# Nanobody mutations against a bacterial CopG domain protein

A tryptophan on a helix, with acidic and aliphatic side chains along the neighbouring turns, is the most distinctive residue of this site. The target is a bacterial ribbon-helix-helix protein CopG domain-containing protein, and the binder is a 117-residue nanobody (VHH). All structures and binding effects here are computed estimates, not measurements.

Target sequence: MAKRKEDTPWVDVDPTRKIGINVPMPAPLMKKLDYLIEHKAIRSKSSFIRDMVEKAADEEIANLWRLHEAVIAYESRKRR

Starting binder: EVQLVESGGGLVQPGGSLRLSCVGSGRSFRGNMVGWYRQAPGQEPEFLARILTSTVIEYADSVKGRFTISRDLAKSTVYLQMDYLKPEDTAVYYCNALSFLSTEKAWGQGTQVTVSS

Co-folded model of the target and the binder:
């Protein structure tokens, strides 16, 4: 059953509310994050992870929007 | 459902700046993809900028570096900051919006921008 009234459900969610997940990571990756902190390239693992995940999620959402707009443009030309 | 009103146009000298506003009504506007277009008399409409998500923004090459799109979700408003305006920027400026569930874009009625000495 589709939720037609919430096509962007993240917009009205309280941005200060945090929800945790448990994501075990390979040890070499954690060493890379330690290295980045040591060399002051990033401030913390958690903020870096949140920033990267948000960026990646936004890109995937944008791809869905680009496809949606392309379909609408195609359908509009067919009617005309 | 979504109604859009552009504002902020006017007469400005070359090199000047203007900030256009696109105010949306309706609950779904806050998450919509919003774009800015312009059309001068006798010319085809030109894409300028769009905001797809909080971090994904696209610009036409012709305005990159001079125009900046931004969004204030609390005010249901999308802005187009236009700097270093040239006479070639003279046009009627339109915003539009699209939700994932809609099959048609919503358009405003436009705001005139005139760049002249």
């Amino acid at each position: 059953m589709a939720k037609r009234k919430e096509d962007t459900p993240w917009v009205d969610v309280d941005p200060t509310r945090k929800i945790g997940i448990n994501v075990p990571m390979p040890a070499p990756l954690m060493k890379k994050l330690d290295y980045l902190i040591e060399h002051k390239a990033i401030r913390s693992k958690s903020s870096f992870i949140r920033d990267m995940v948000e960026k990646a999620a936004d890109e995937e959402i944008a791809n869905l929007w680009r496809l949606h707009e392309a379909v609408i443009a195609y359908e509009s030309r067919k009617r005309r | 459902e979504v109604q859009l009103v552009e504002s902020g146009g006017g007469l400005v000298q070359p090199g000047g700046s203007l900030r256009l506003s696109c105010v949306g009504s309706g609950r779904s506007f806050r998450g919509n993809m919003v774009g800015w277009y312009r059309q001068a008399p006798g010319q085809e409409p030109e894409f300028l900028a769009r905001i797809l998500t909080s971090t994904v923004i696209e610009y036409a090459d012709s305005v990159k570096g001079r125009f900046t799109i931004s969004r204030d979700l609390a005010k249901s408003t999308v802005y187009l900051q236009m700097d270093y305006l040239k006479p070639e920027d003279t046009a009627v400026y339109y915003c539009n919006a699209l939700s994932f569930l809609s099959t048609e874009k919503a358009w405003g009625q436009g705001t005139q921008v005139t760049v002249s000495s």

Numbering runs sequentially along each chain and follows no antibody scheme. Each step mutates the best design so far.

## Step 1: L101D

Binder L101 lies in CDR3, with unknown contacts because the starting design cannot be placed reliably on the target. The predicted call on L101D is that it enhances binding, and it is kept. The aspartate forms a salt bridge with target R4, which probably outweighs the like charge of nearby target D7.

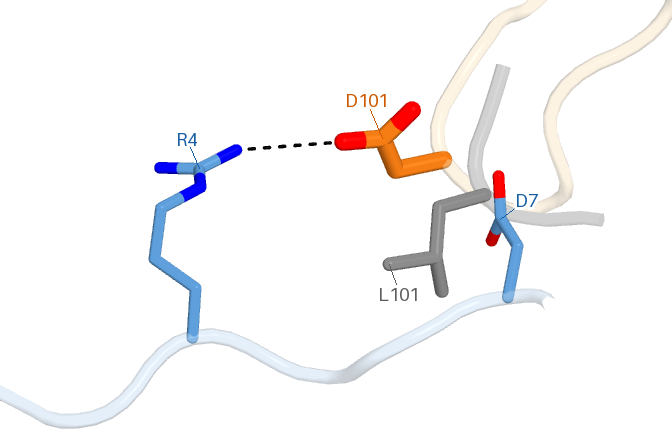
L101D is shown with the old side chain gray, the new one orange, and target R4 and D7 blue. Each close-up shows one of several predicted models, with close polar atoms joined by dashes; the description keeps to bonds found in a majority of the models.

## Step 2: R27Y

Binder R27, in CDR1, sits near another positive charge, target R4. Modelled against the target, R27Y shows a loss in affinity and is dropped. The variant has no dependable pose, so contacts cannot explain why removing an apparent repulsion hurts.

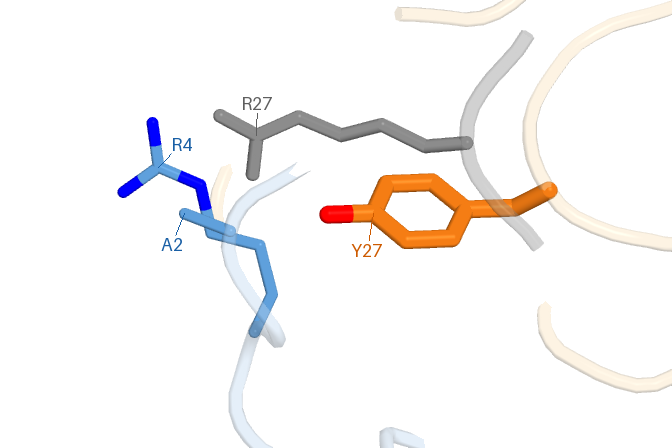
R27Y is shown with target A2 and R4.

## Step 3: T53Y

In CDR2, binder T53 rests against target D58, I61 and A62. The T53Y variant is predicted to bind more weakly than the best design so far and is set aside. Its placement is uncertain, perhaps because the ring is too bulky this close to the helix.

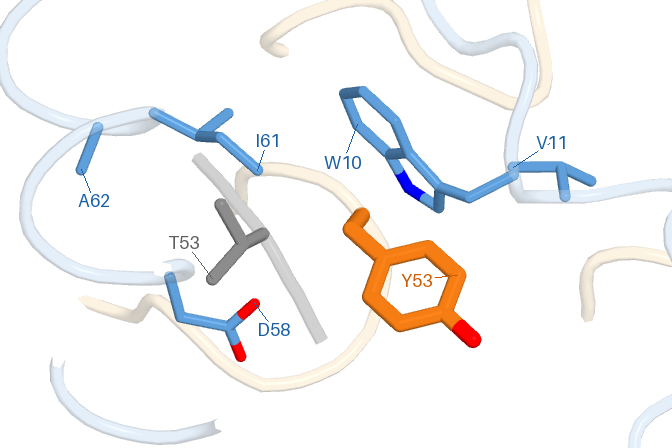
T53Y is laid onto the earlier design's pose beside target D58, I61 and A62.

## Step 4: T53A

The same binder threonine, against target D58, I61 and A62, now becomes alanine. In the model, T53A renders the binder stickier toward the target, and it carries forward. Alanine touches only D58, but binder S54 and T55 gain backbone hydrogen bonds to that aspartate, and T55 also packs against it. A smaller side chain may let the loop settle closer.

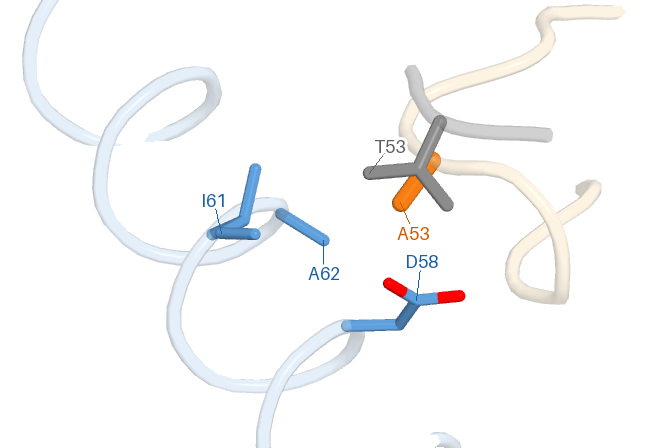
T53A is shown with target D58, I61 and A62.

## Step 5: S28N, D101Q and S102T

Binder S28 in CDR1 has no steady contact, while in CDR3, D101 lies near target D7 and S102 makes a backbone hydrogen bond to target H68. The trio seems to help predicted binding and is kept. N28 grazes D7, Q101 hydrogen-bonds to it, and T102 retains the H68 bond. Trading repulsion for a hydrogen bond is a plausible cause, though no mutation is isolated.

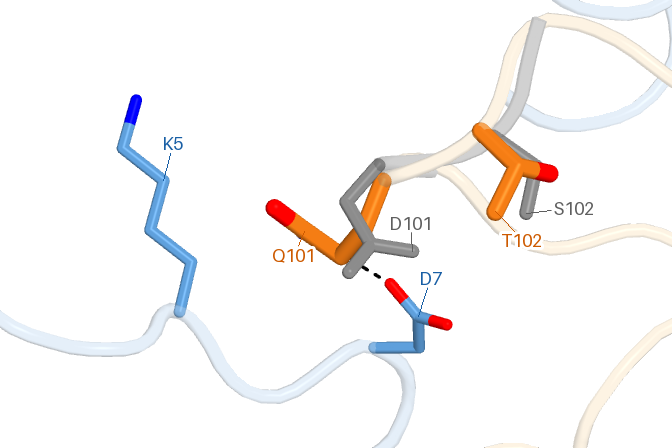
D101Q and S102T are shown with target K5 and D7.

## Step 6: F100Y and T103A

In CDR3, binder F100 packs against target D7, L64, W65 and H68 and bonds to D7 through its backbone, while T103 brushes target I72. Relative to the best design so far, the pair makes the computed interaction much weaker and is dropped. No reliable pose remains. The added hydroxyl may fit poorly in the ring's niche, but T103A could also be responsible.

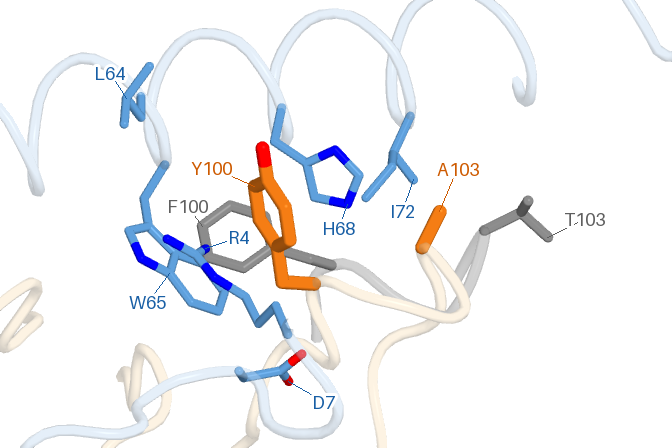
F100Y and T103A are shown with target D7, L64, W65, H68 and I72.

## Step 7: A53T, Q101S and T102S

Binder A53 touches target D58, while Q101 and the T102 backbone hydrogen-bond to target D7 and H68 respectively. The prediction for these mutations is reduced binding, so none is kept.

T53 bonds to D58 and reaches target I61, and the serines maintain bonds to D7 and H68. Binder R30 replaces framework L73 against target V11. These contacts do not clearly explain the loss, although step 4 also favors alanine at 53.

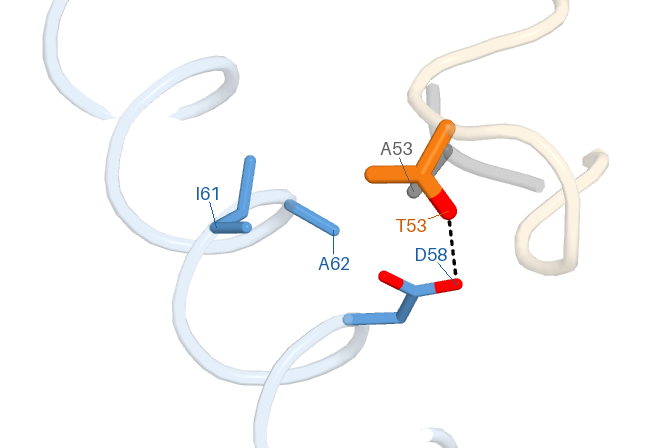
A53T is shown with target D58, I61 and A62.

## Step 8: L98V

Binder L98, in CDR3, lies against target W65, H68, E69 and I72. Variant L98V shows a large loss in predicted affinity and is discarded. It cannot be placed with confidence. Valine is shorter and branches nearer the backbone, so it probably fails to fill the same space.

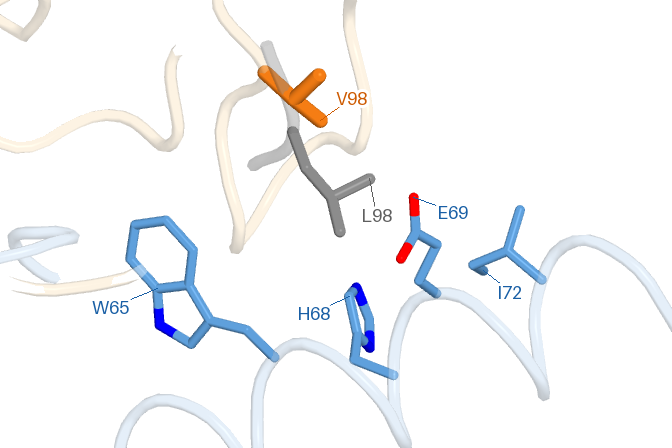
L98V is shown with target W65, H68, E69 and I72.

## Step 9: E104V and K105P

Late in CDR3, binder E104 grazes target I72, and K105 packs against target E69 in a salt bridge. The double variant is expected to bind more strongly than the best design so far, and replaces it.

V104 brushes target R79, P105 rests on I72, and binder T103 gains packing against target E75. The salt bridge goes, as does the contact of binder L98 with target H68. Proline may stiffen the loop, and losing glutamate may suit this acidic surface, but the effects are not separated.

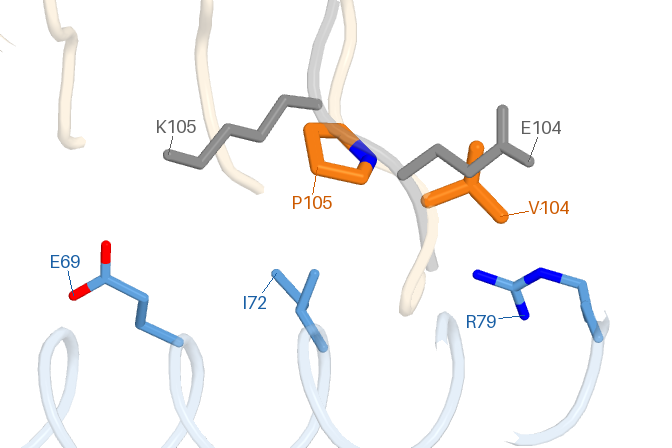
E104V and K105P are shown with target E69, I72 and R79.

## Step 10: G31R and A53P

Binder G31 in CDR1 lightly touches target T8 and V11, and A53 now meets target D58 and I61. Together the mutations render the modelled binder far less sticky, and both are dropped. No trustworthy pose emerges. Arginine may crowd the target, proline may distort CDR2, or both.

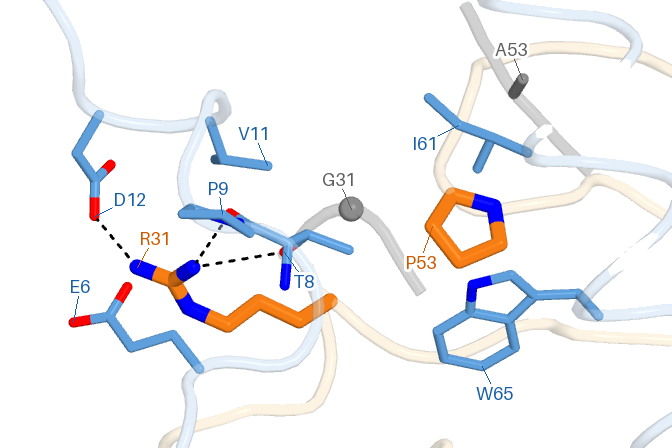
G31R and A53P are shown with target T8, V11, I61 and W65.

## Step 11: T55L

Binder T55, in CDR2, packs against target E54 and D58 and hydrogen-bonds to D58 through both side chain and backbone. T55L seems to hurt predicted binding badly, so threonine stays. The pose becomes uncertain, plausibly because leucine puts a larger, nonpolar group among carboxylates and has no hydroxyl to offer them.

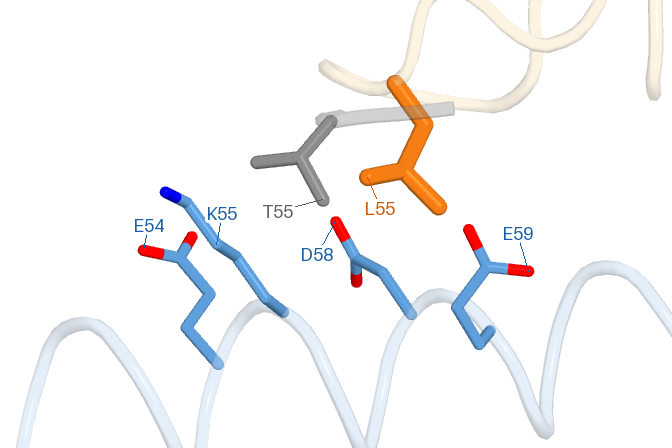
T55L is laid onto the earlier design's pose beside target E54, K55, D58 and E59.

## Step 12: T103S

Binder T103 lies against target E75, with a backbone hydrogen bond to target R79. Compared with the best design so far, T103S makes the predicted interaction weaker and is not kept.

Serine only skims target I72. Binder Q101 gains a bond to the backbone of target K5, but binder R27 loses its salt bridge to target E6, N28 its bond to the target D7 backbone, and P105 its packing on I72. Threonine's methyl group may help seat the loop, with effects reaching CDR1.

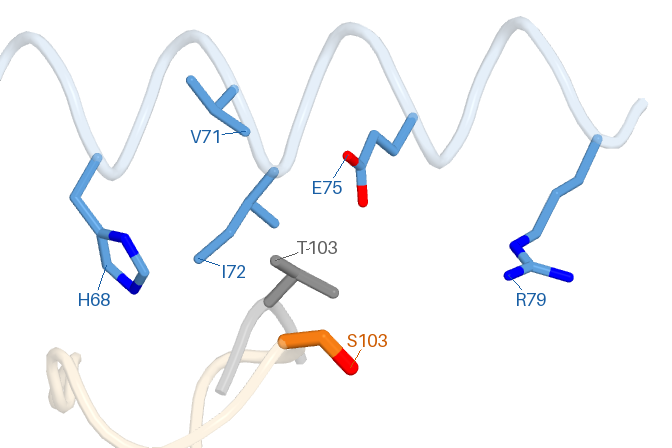
T103S is shown with target I72, E75 and R79.

## Step 13: G31A

Binder G31, in glancing contact with target T8 and V11, now changes alone. The predicted call on G31A is sharply reduced binding, and glycine stays. The variant has no settled pose. Even a methyl group may be too large here, or the loop may need backbone angles that favor glycine.

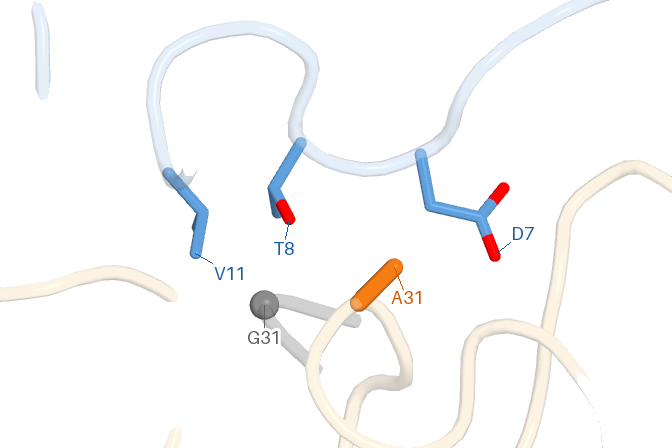
G31A is shown with target D7, T8 and V11.

## Step 14: V104A

Binder V104 makes only marginal contact with target R79. Variant V104A shows a loss in computed affinity and is dropped. Alanine grazes target I72, binder Q101 gains packing on target K5, and binder N28 loses its bond to the target D7 backbone. Valine's sparse contacts suggest an indirect role, perhaps in shaping the loop.

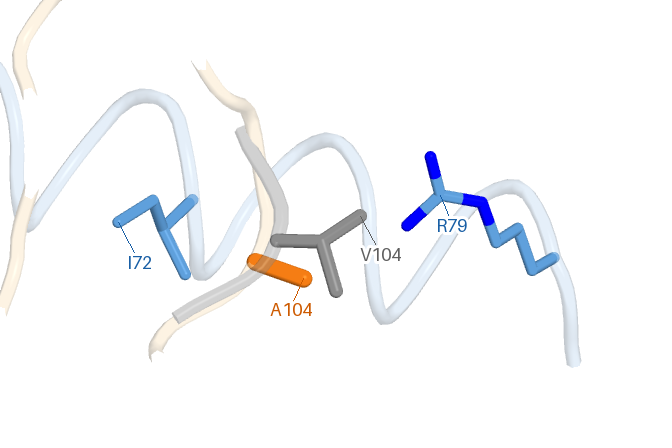
V104A is shown with target I72 and R79.

## Step 15: R50K and Q101N

Binder R50 in CDR2 forms a salt bridge with target E69 near the like charge of target R66, and Q101 hydrogen-bonds to target D7. This variant is predicted to bind far more weakly than the best design so far and is rejected. It has no reliable placement. Both mutations preserve charge or polarity but shorten reach, so either could break a polar contact.

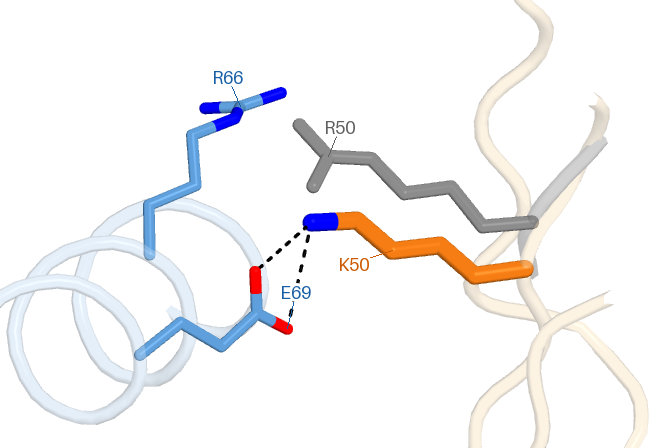
R50K is shown with target R66 and E69.

## Step 16: G31L, S99R and P105V

Binder G31 skims target T8 and V11, S99 in CDR3 hydrogen-bonds to target D7 and through its backbone to target H68, and P105 rests on target I72. In the model, the trio leaves the binder much less sticky and is discarded. No dependable pose is found. Step 13 suggests that losing glycine could suffice, though the other mutations may contribute.

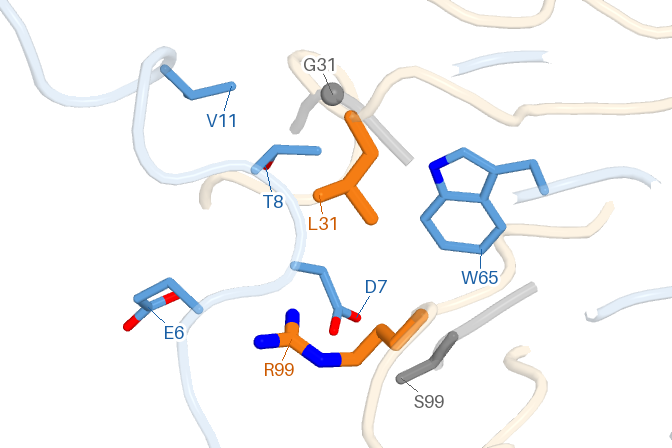
G31L and S99R are shown with target D7, T8, V11 and W65.

## The final design: S28N, T53A, L101Q, S102T, E104V and K105P

The best design overall comes from step 9. It is predicted to bind far better than the start, with moderate confidence in the modelled interface.

Final binder: EVQLVESGGGLVQPGGSLRLSCVGSGRNFRGNMVGWYRQAPGQEPEFLARILASTVIEYADSVKGRFTISRDLAKSTVYLQMDYLKPEDTAVYYCNALSFQTTVPAWGQGTQVTVSS

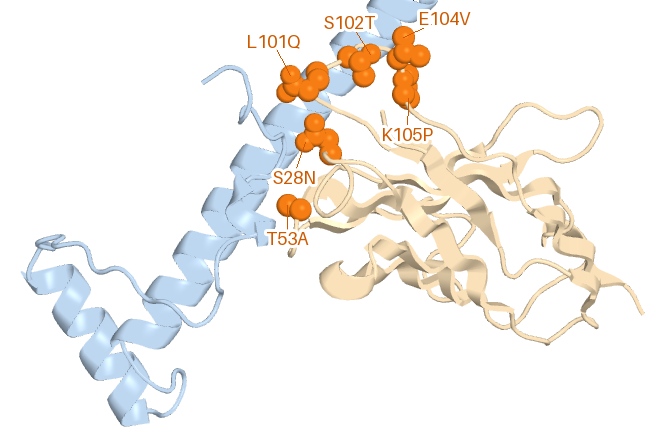
The whole final complex is shown with the target pale blue, the binder pale orange, and side chains that differ from the start as orange spheres.

## What this target wants from a binder

The predictions favor hydrophobic packing around target W65, supplied by binder M33, L98 and F100, with L52 and V56 farther along the helix. Toward target I72, E75 and R79, they favor the branched side chains of binder T103 and V104, in a loop that also carries P105.

The acidic surroundings are best met by hydrogen-bond donors and positive charges. Target D7 pairs with binder N32, S99 and Q101, while target D58 takes the CDR2 backbone and the T55 hydroxyl beside a small A53. Binder R27, R30 and R50 form salt bridges with target E6, D12 and E69 respectively, and binder E58 pairs with target R66. Several of these contacts are never tested individually.

The predictions disfavor replacing binder G31, placing tyrosine at 27, enlarging 53, putting leucine at 55, or trimming 98, 103 or 104. Even the conservative-looking pairs F100Y with T103A and R50K with Q101N are expected to cost a great deal of binding.